# Exploring a minibinder's interface with a RidA family protein

The target is a bacterial RidA family protein: MNISTNPAAVHKPLGKYCHTTRVPANACWLVVSGQVGIDKNGKLMTGIRKQAEQTFRNILACLRENKMRKADLVKTTVYLTDSRFINDYRLARSRIIGDATLFTSTLVIVDGLASPDILIEIEAWAADAKTTTE

The starting minibinder is: SELTLEEKEELEEKLKKEYFKDFIKYAKKMGLSEKNLELIAKLYAKAIREERKKKGRPLNEDDFAEIAFAVYDFIDELVAAKEAQ

Computed backbone of the complex, before any changes:
């Protein structure tokens, strides 16, 4: 079982994430390539909010293909092209992932992504930790 | 905008069937019971009725993507409940 904690010696998280997620040695790992706001038909969503929502939908689809769920997320790294996008990112995450599902996260502002129209990219790690039967 | 009302309704029915197939495939892959598949179908039908009433038009792919997110959340809750037993 993955165990997410916020050590008392560290400040409370500044957003919807946790400081640590401990993964047991027997977990099956899934690594998800950076996703962008392009739907299954190859259409890039218009605007940061729709791109962020689609990016998370793509991540969740990758998890589902591998019999994993949003609760199995361990880490995301969020790349935004403008700090003015942070609130739209937060609203999209809240809508698609929900505020109750916590995992570790890093968010950085970068000079650009693969194309100037791509405003966000998110890479993800997930782990399916089998519950040991007693 | 370019589609007639009849064509929009046909697209809606096609999308409805395609998403349902994906939900059931996932739910079965996760080992959910026939009773749970019925609950998924009922939630999905209710979500479509409510969204159609809200939009006042046949639903398009963006609308179904929104509904699908909620349905997958529900499926994951059922899986979590099964694992807790």
């Amino acid at each position: 079982m993955n165990i997410s904690t916020n050590p008392a010696a560290v400040h409370k998280p500044l957003g919807k994430y946790c400081h640590t997620t401990r993964v047991p040695a027997n977990a099956c790992w899934l690594v998800v390539s950076g996703q962008v706001g392009i739907d299954k038909n190859g259409k890039l969503m218009t605007g940061i909010r729709k791109q962020a929502e689609q990016t998370f939908r793509n991540i969740l689809a990758c998890l589902r293909e591998n019999k994993m769920r949003k609760a199995d997320l361990v880490k995301t790294t969020v790349y935004l092209t403008d700090s003015r996008f942070i609130n739209d990112y937060r609203l999209a995450r809240s809508r698609i992932i929900g505020d109750a599902t916590l995992f570790t996260s890093t968010l950085v502002i970068v000079d650009g992504l693969a194309s100037p129209d791509i405003l966000i990219e998110i890479e993800a790690w997930a782990a399916d930790a089998k519950t040991t039967t007693e | 905008s370019e589609l007639t009302l009849e064509e929009k309704e046909e697209l809606e029915e096609k999308l409805k069937k395609e998403y349902f197939k994906d939900f059931i495939k996932y739910a079965k892959k996760m080992g959910l019971s026939e009773k749970n598949l019925e609950l998924i179908a009922k939630l999905y039908a209710k979500a479509i009725r409510e969204e159609r009433k809200k939009k006042g038009r046949p639903l398009n792919e963006d609308d179904f993507a929104e509904i699908a997110f909620a349905v997958y959340d529900f499926i994951d809750e059922l899986v979590a409940a099964k694992e807790a037993q």

All structures and binding effects here are computed rather than measured, and may be mistaken.

## 1. Y26K/K29Y

In the binder's first helix, Y26 rests against target R64, and K29 against target K67. The prediction marks Y26K/K29Y as probably a worse binder. The variant cannot be placed reliably, but K26 would bring a positive charge toward an arginine, which may be unfavorable.

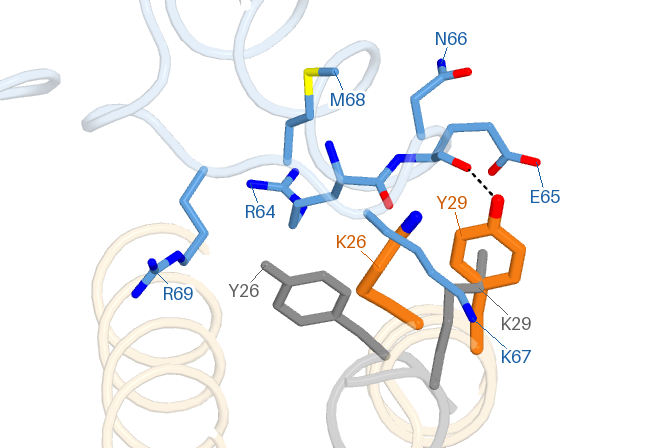
Y26K and K29Y near target R64, K67 and R69, with old side chains gray, new ones orange and target residues blue. Throughout, dashed lines are the polar contacts of just the one model drawn; the text follows the consensus of the predictions, so the two can differ.

## 2. A65E/Y72K

In the binder's third helix, A65 grazes target R57 and Y72 lies against target R64. In the model, A65E/Y72K seems to hurt binding. Its position on the target is uncertain; one possible cost is again exchanging an aromatic ring for a positive charge beside R64.

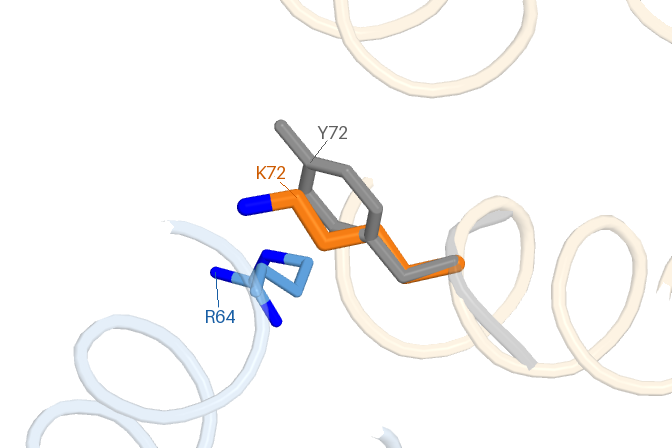
Y72K near target R64, overlaid on the earlier design's pose.

## 3. E66V/E83I

Binder E66 forms salt bridges with target R57 and R95, though it also sits near the like-charged target E53. Binder E83 pairs with target R69. Predicted recognition of the target is poorer in the E66V/E83I variant. No dependable pose emerges, and neither hydrophobic side chain could maintain a salt bridge.

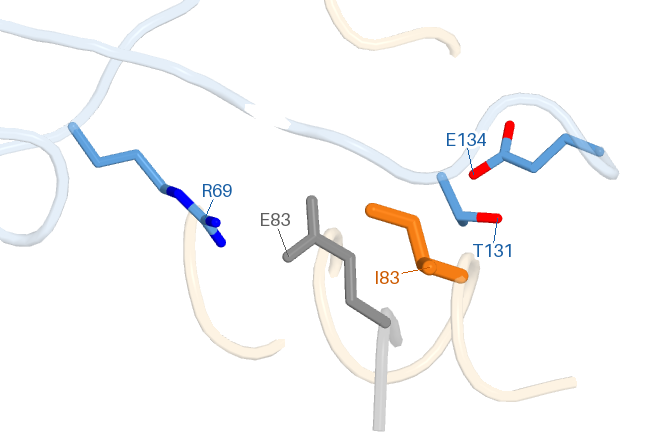
E83I near target R69, T131 and E134.

## 4. Y19Q/E66Q

Binder Y19, in the first helix, only brushes target K40, while E66 bridges target R57 and R95. The Y19Q/E66Q form is expected to grip the target about as tightly as the running best, which stays in place. The new contacts are uncertain. Glutamine can still hydrogen-bond and would avoid repelling target E53, perhaps offsetting the lost charge pairs.

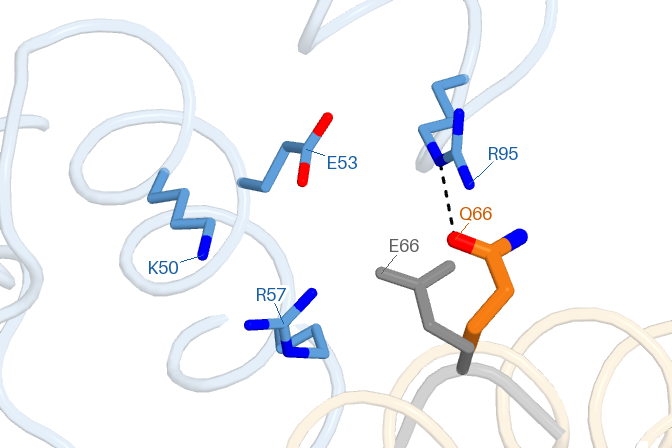
E66Q among target K50, E53, R57 and R95.

## 5. E66Q/D73F

The same replacement of binder E66 now accompanies one at D73, which forms a salt bridge with target K70. The binder with E66Q/D73F is predicted to underperform the running best. No trustworthy pose is available. Since E66Q was tolerated alongside Y19Q, suspicion falls on losing D73, although neither variant isolates it.

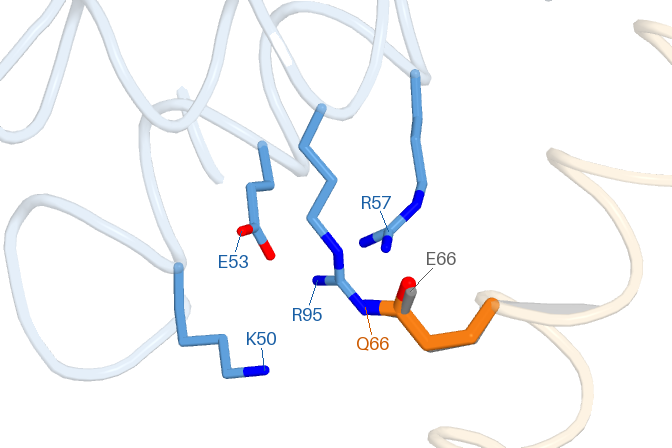
E66Q near target K50, E53, R57 and R95, overlaid on the earlier design's pose.

## 6. Y26W/E66D

Binder Y26 contacts target R64, and E66 reaches target R57 and R95. My read of the prediction for Y26W/E66D is a probable loss in affinity. The binding geometry is unresolved. Both replacements keep their chemical class, so size may matter: tryptophan is bulkier, and aspartate has less reach.

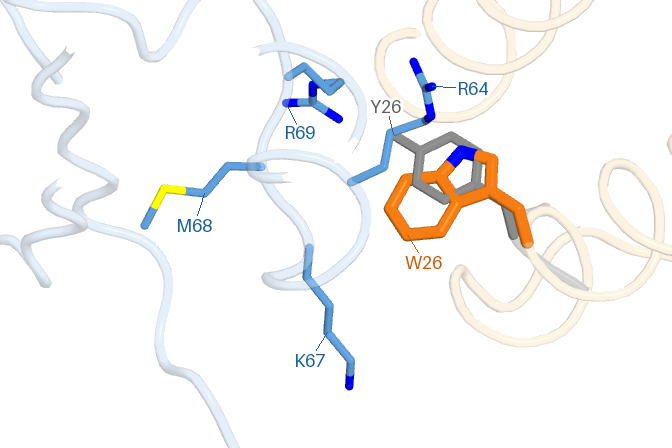
Y26W near target R64, K67, M68 and R69.

## 7. Y72F/A80L

Binder Y72 leans on target R64, while A80, further along the third helix, hardly meets target R69. Y72F/A80L is computed to be probably a worse binder. With no reliable placement, the contacts cannot say whether the missing hydroxyl or the added bulk is responsible.

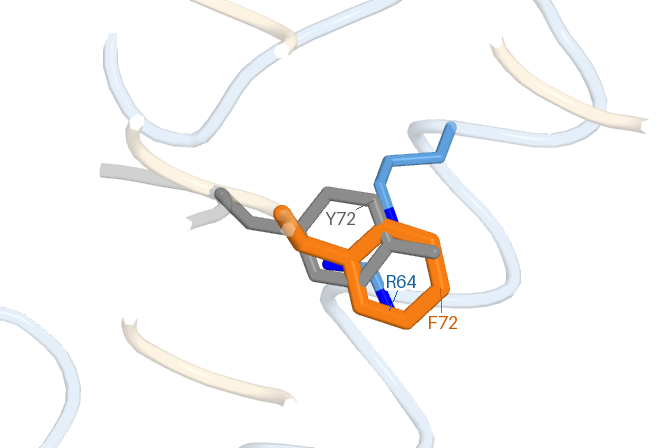
Y72F beside target R64.

## 8. E66R/F69K

Binder E66 pairs with target R57 and R95, and F69, one helical turn away, rests on target I96. E66R/F69K seems to hurt predicted binding. The model settles on no clear pose, but two new positive charges would plausibly be repelled by this arginine-rich patch.

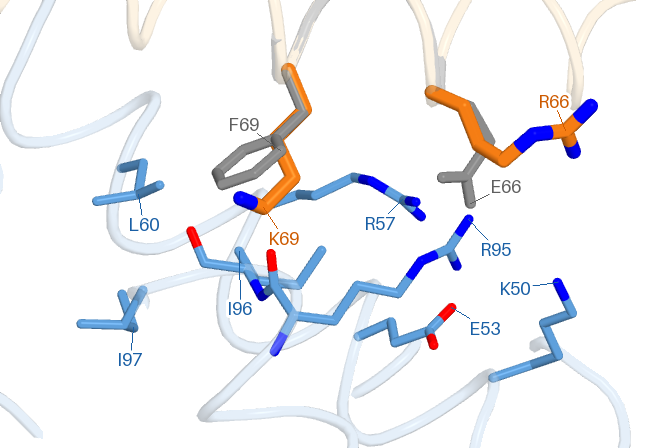
E66R and F69K near target R57, R95 and I96, overlaid on the earlier design's pose.

## 9. E66V/D76T

Alongside binder E66, with its two arginine partners, this variant alters D76, which lies against target R69. Modelled recognition of the target is poorer with E66V/D76T. Its contacts cannot be trusted, though removing two acids probably weakens attraction to a largely basic surface.

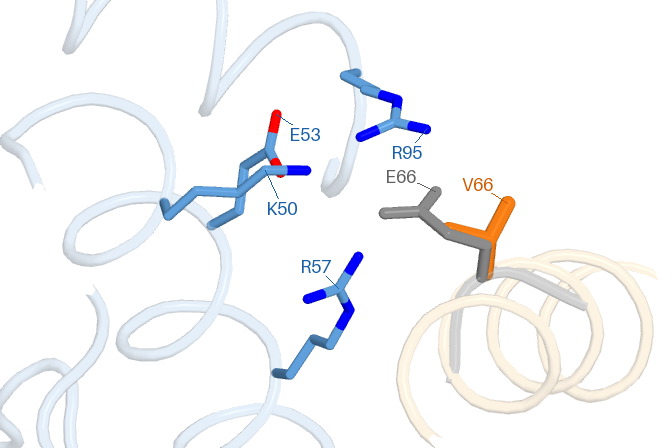
E66V near target K50, E53, R57 and R95, overlaid on the earlier design's pose.

## 10. K25R/K29M

In the first helix, binder K25 has no lasting target contact, and K29 lies against target K67. The K25R/K29M form is predicted to grip the target more tightly and becomes the running best, so both replacements carry forward.

Binder R25 forms a salt bridge with target E65, while M29 keeps the contact with K67. Arginine's broad charged tip suits a carboxylate, and methionine can lie along a lysine without repelling it. Either or both could account for the gain.

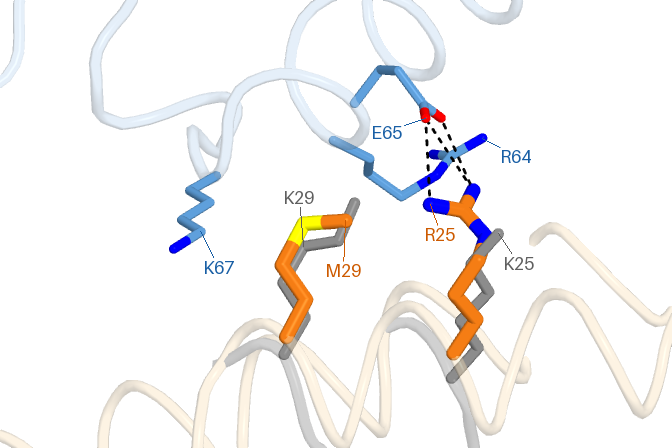
K25R and K29M near target R64, E65 and K67.

## 11. F69M/D76N

Binder F69 contacts target I96, and D76 contacts target R69. The binder with F69M/D76N is expected to fall far short of the running best. Its pose is uncertain. Asparagine removes a negative charge beside an arginine, and methionine gives up the ring without adding a charge, but their effects cannot be separated.

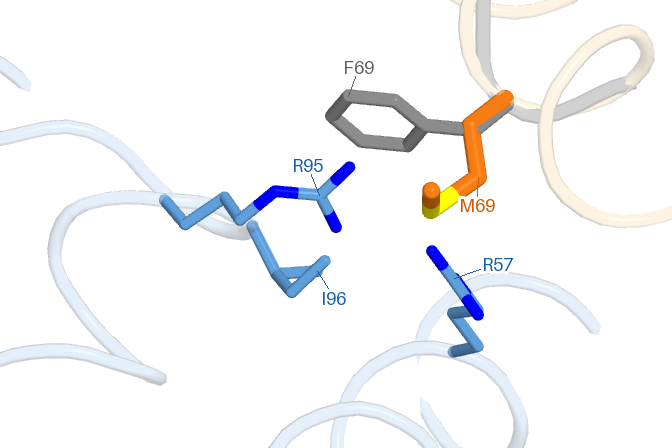
F69M near target R57, R95 and I96, overlaid on the earlier design's pose.

## 12. M30T/E83D

Binder M30 rests on target K67, while E83 in the running best bridges target R69 and K130. I read the prediction for M30T/E83D as a large loss in affinity. No convincing pose results. Both side chains become shorter and may no longer reach their partners.

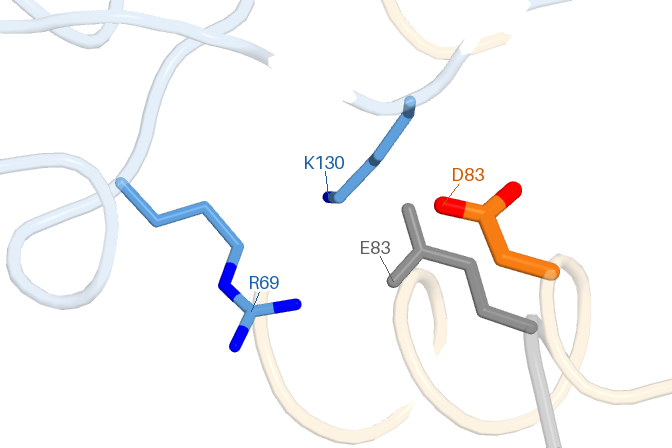
E83D near target R69 and K130.

## 13. F69D/E83R

Binder F69 sits against target I96, and E83 pairs with target R69 and K130. The prediction marks F69D/E83R as probably a far better binder. It becomes the running best, retaining K25R/K29M.

Binder D69 lies against target R57 and forms salt bridges with both R57 and R95. Binder E66 now bridges target K50, nestles against R95 and escapes the nearby charge of E53. Meanwhile, binder E61 loses its bonds to target K40 and N41, and binder R83 faces the like-charged target R69.

The likeliest explanation is that an acid at binder position 69 complements the two arginines, as neither lysine nor methionine could. The contacts offer no reason for R83 to help, but neither replacement is tested alone.

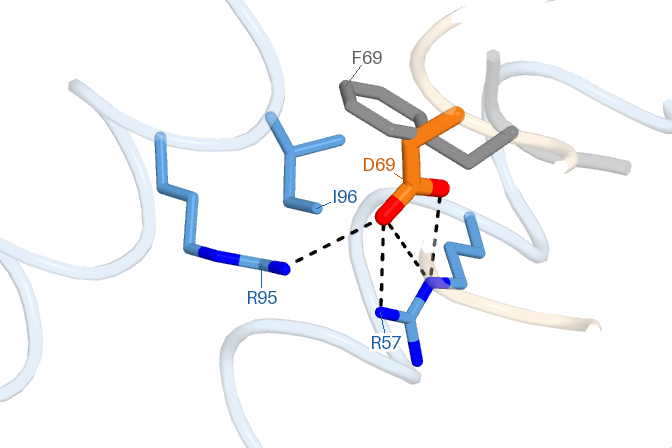
F69D near target R57, R95 and I96.

## 14. Y26T/A80V

Binder Y26 lies along target R64, and A80 makes only glancing contact with target R69. In the model, Y26T/A80V seems to hurt binding greatly.

Both contacts persist, and binder D76 gains a salt bridge with target R69. However, binder M29 loses its contact with target K67, as does M30 with target R69. A small threonine may support this part of the interface less well than a broad ring.

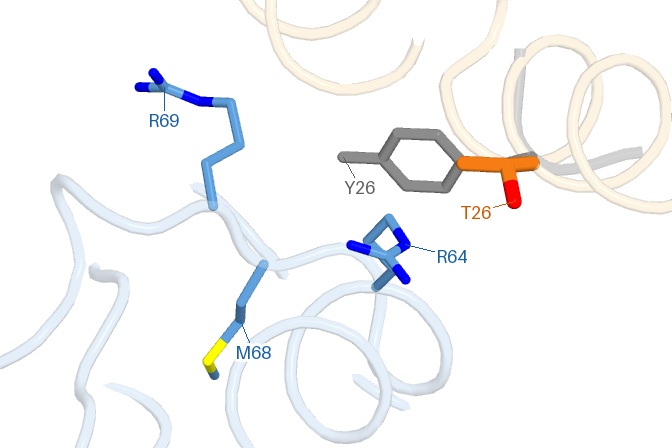
Y26T near target R64, M68 and R69.

## 15. Y26L/V79T

Binder Y26 meets target R64, and V79 rests against target R69. Predicted recognition is much poorer in the Y26L/V79T variant.

Both new side chains keep those partners, and binder D76 again bridges target R69. But binder M30 loses contact with that arginine, and binder D22 and E61 approach the like-charged target E65 and D39, respectively. Every variant replacing Y26 has fared worse, suggesting that tyrosine's particular shape matters, though each also carried a second replacement.

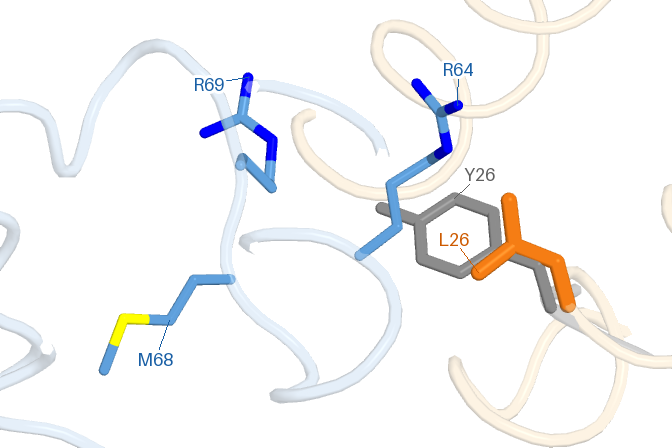
Y26L near target R64, M68 and R69.

## 16. E61I/A65E

In the third helix, binder E61 now only skims target K40 and N41, and A65 grazes target R57. The E61I/A65E form is expected to grip the target less tightly.

Binder I61 settles against target K40, and the new binder E65 lies against target R57 and forms a salt bridge with it. Binder D69, however, no longer rests against that arginine. The extra acid may compete for a partner already engaged, though these contacts do not fully explain the loss.

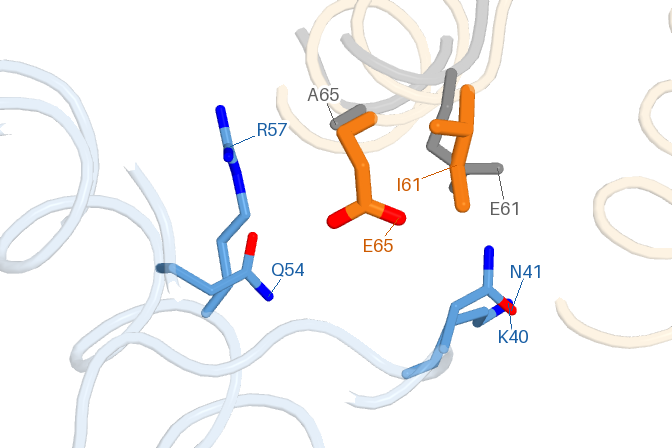
E61I and A65E near target K40, N41, Q54 and R57.

## What this target wants from a binder

The best design overall is variant 13, carrying K25R/K29M/F69D/E83R. It has a confidently modelled interface and is predicted to bind far better than the starting design.

Its sequence is: SELTLEEKEELEEKLKKEYFKDFIRYAKMMGLSEKNLELIAKLYAKAIREERKKKGRPLNEDDFAEIADAVYDFIDELVAAKRAQ

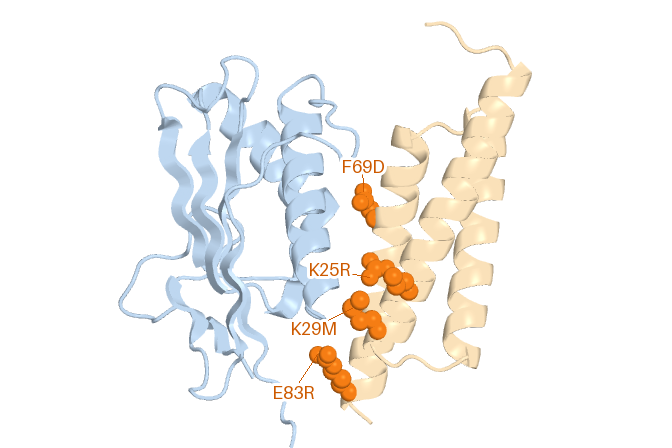
The final complex, with the target pale blue, the binder pale orange and side chains that differ from the start as orange spheres.

The predictions favor acids along the binder's third helix facing the target's basic residues: E66 for target K50 and R95, D69 for target R57 and R95, and D73 for target K70. The opposite pairing suits target E65, which binder R25 engages.

They also favor uncharged side chains lying along the target's long arginines and lysines. Binder Y26 and Y72 meet target R64, M29 and M30 meet target K67, and M30 and V79, joined by the acidic D76, meet target R69. Binder R83 belongs to the best design, but its own value is unproven.

The predictions argue against positive charges facing target R57, R64 or R95, against replacing either interface tyrosine, and against shortening M30 or neutralizing D73 and D76. These are tendencies inferred from paired replacements. An added salt bridge does not guarantee better predicted binding, particularly when neighboring contacts are lost along the way.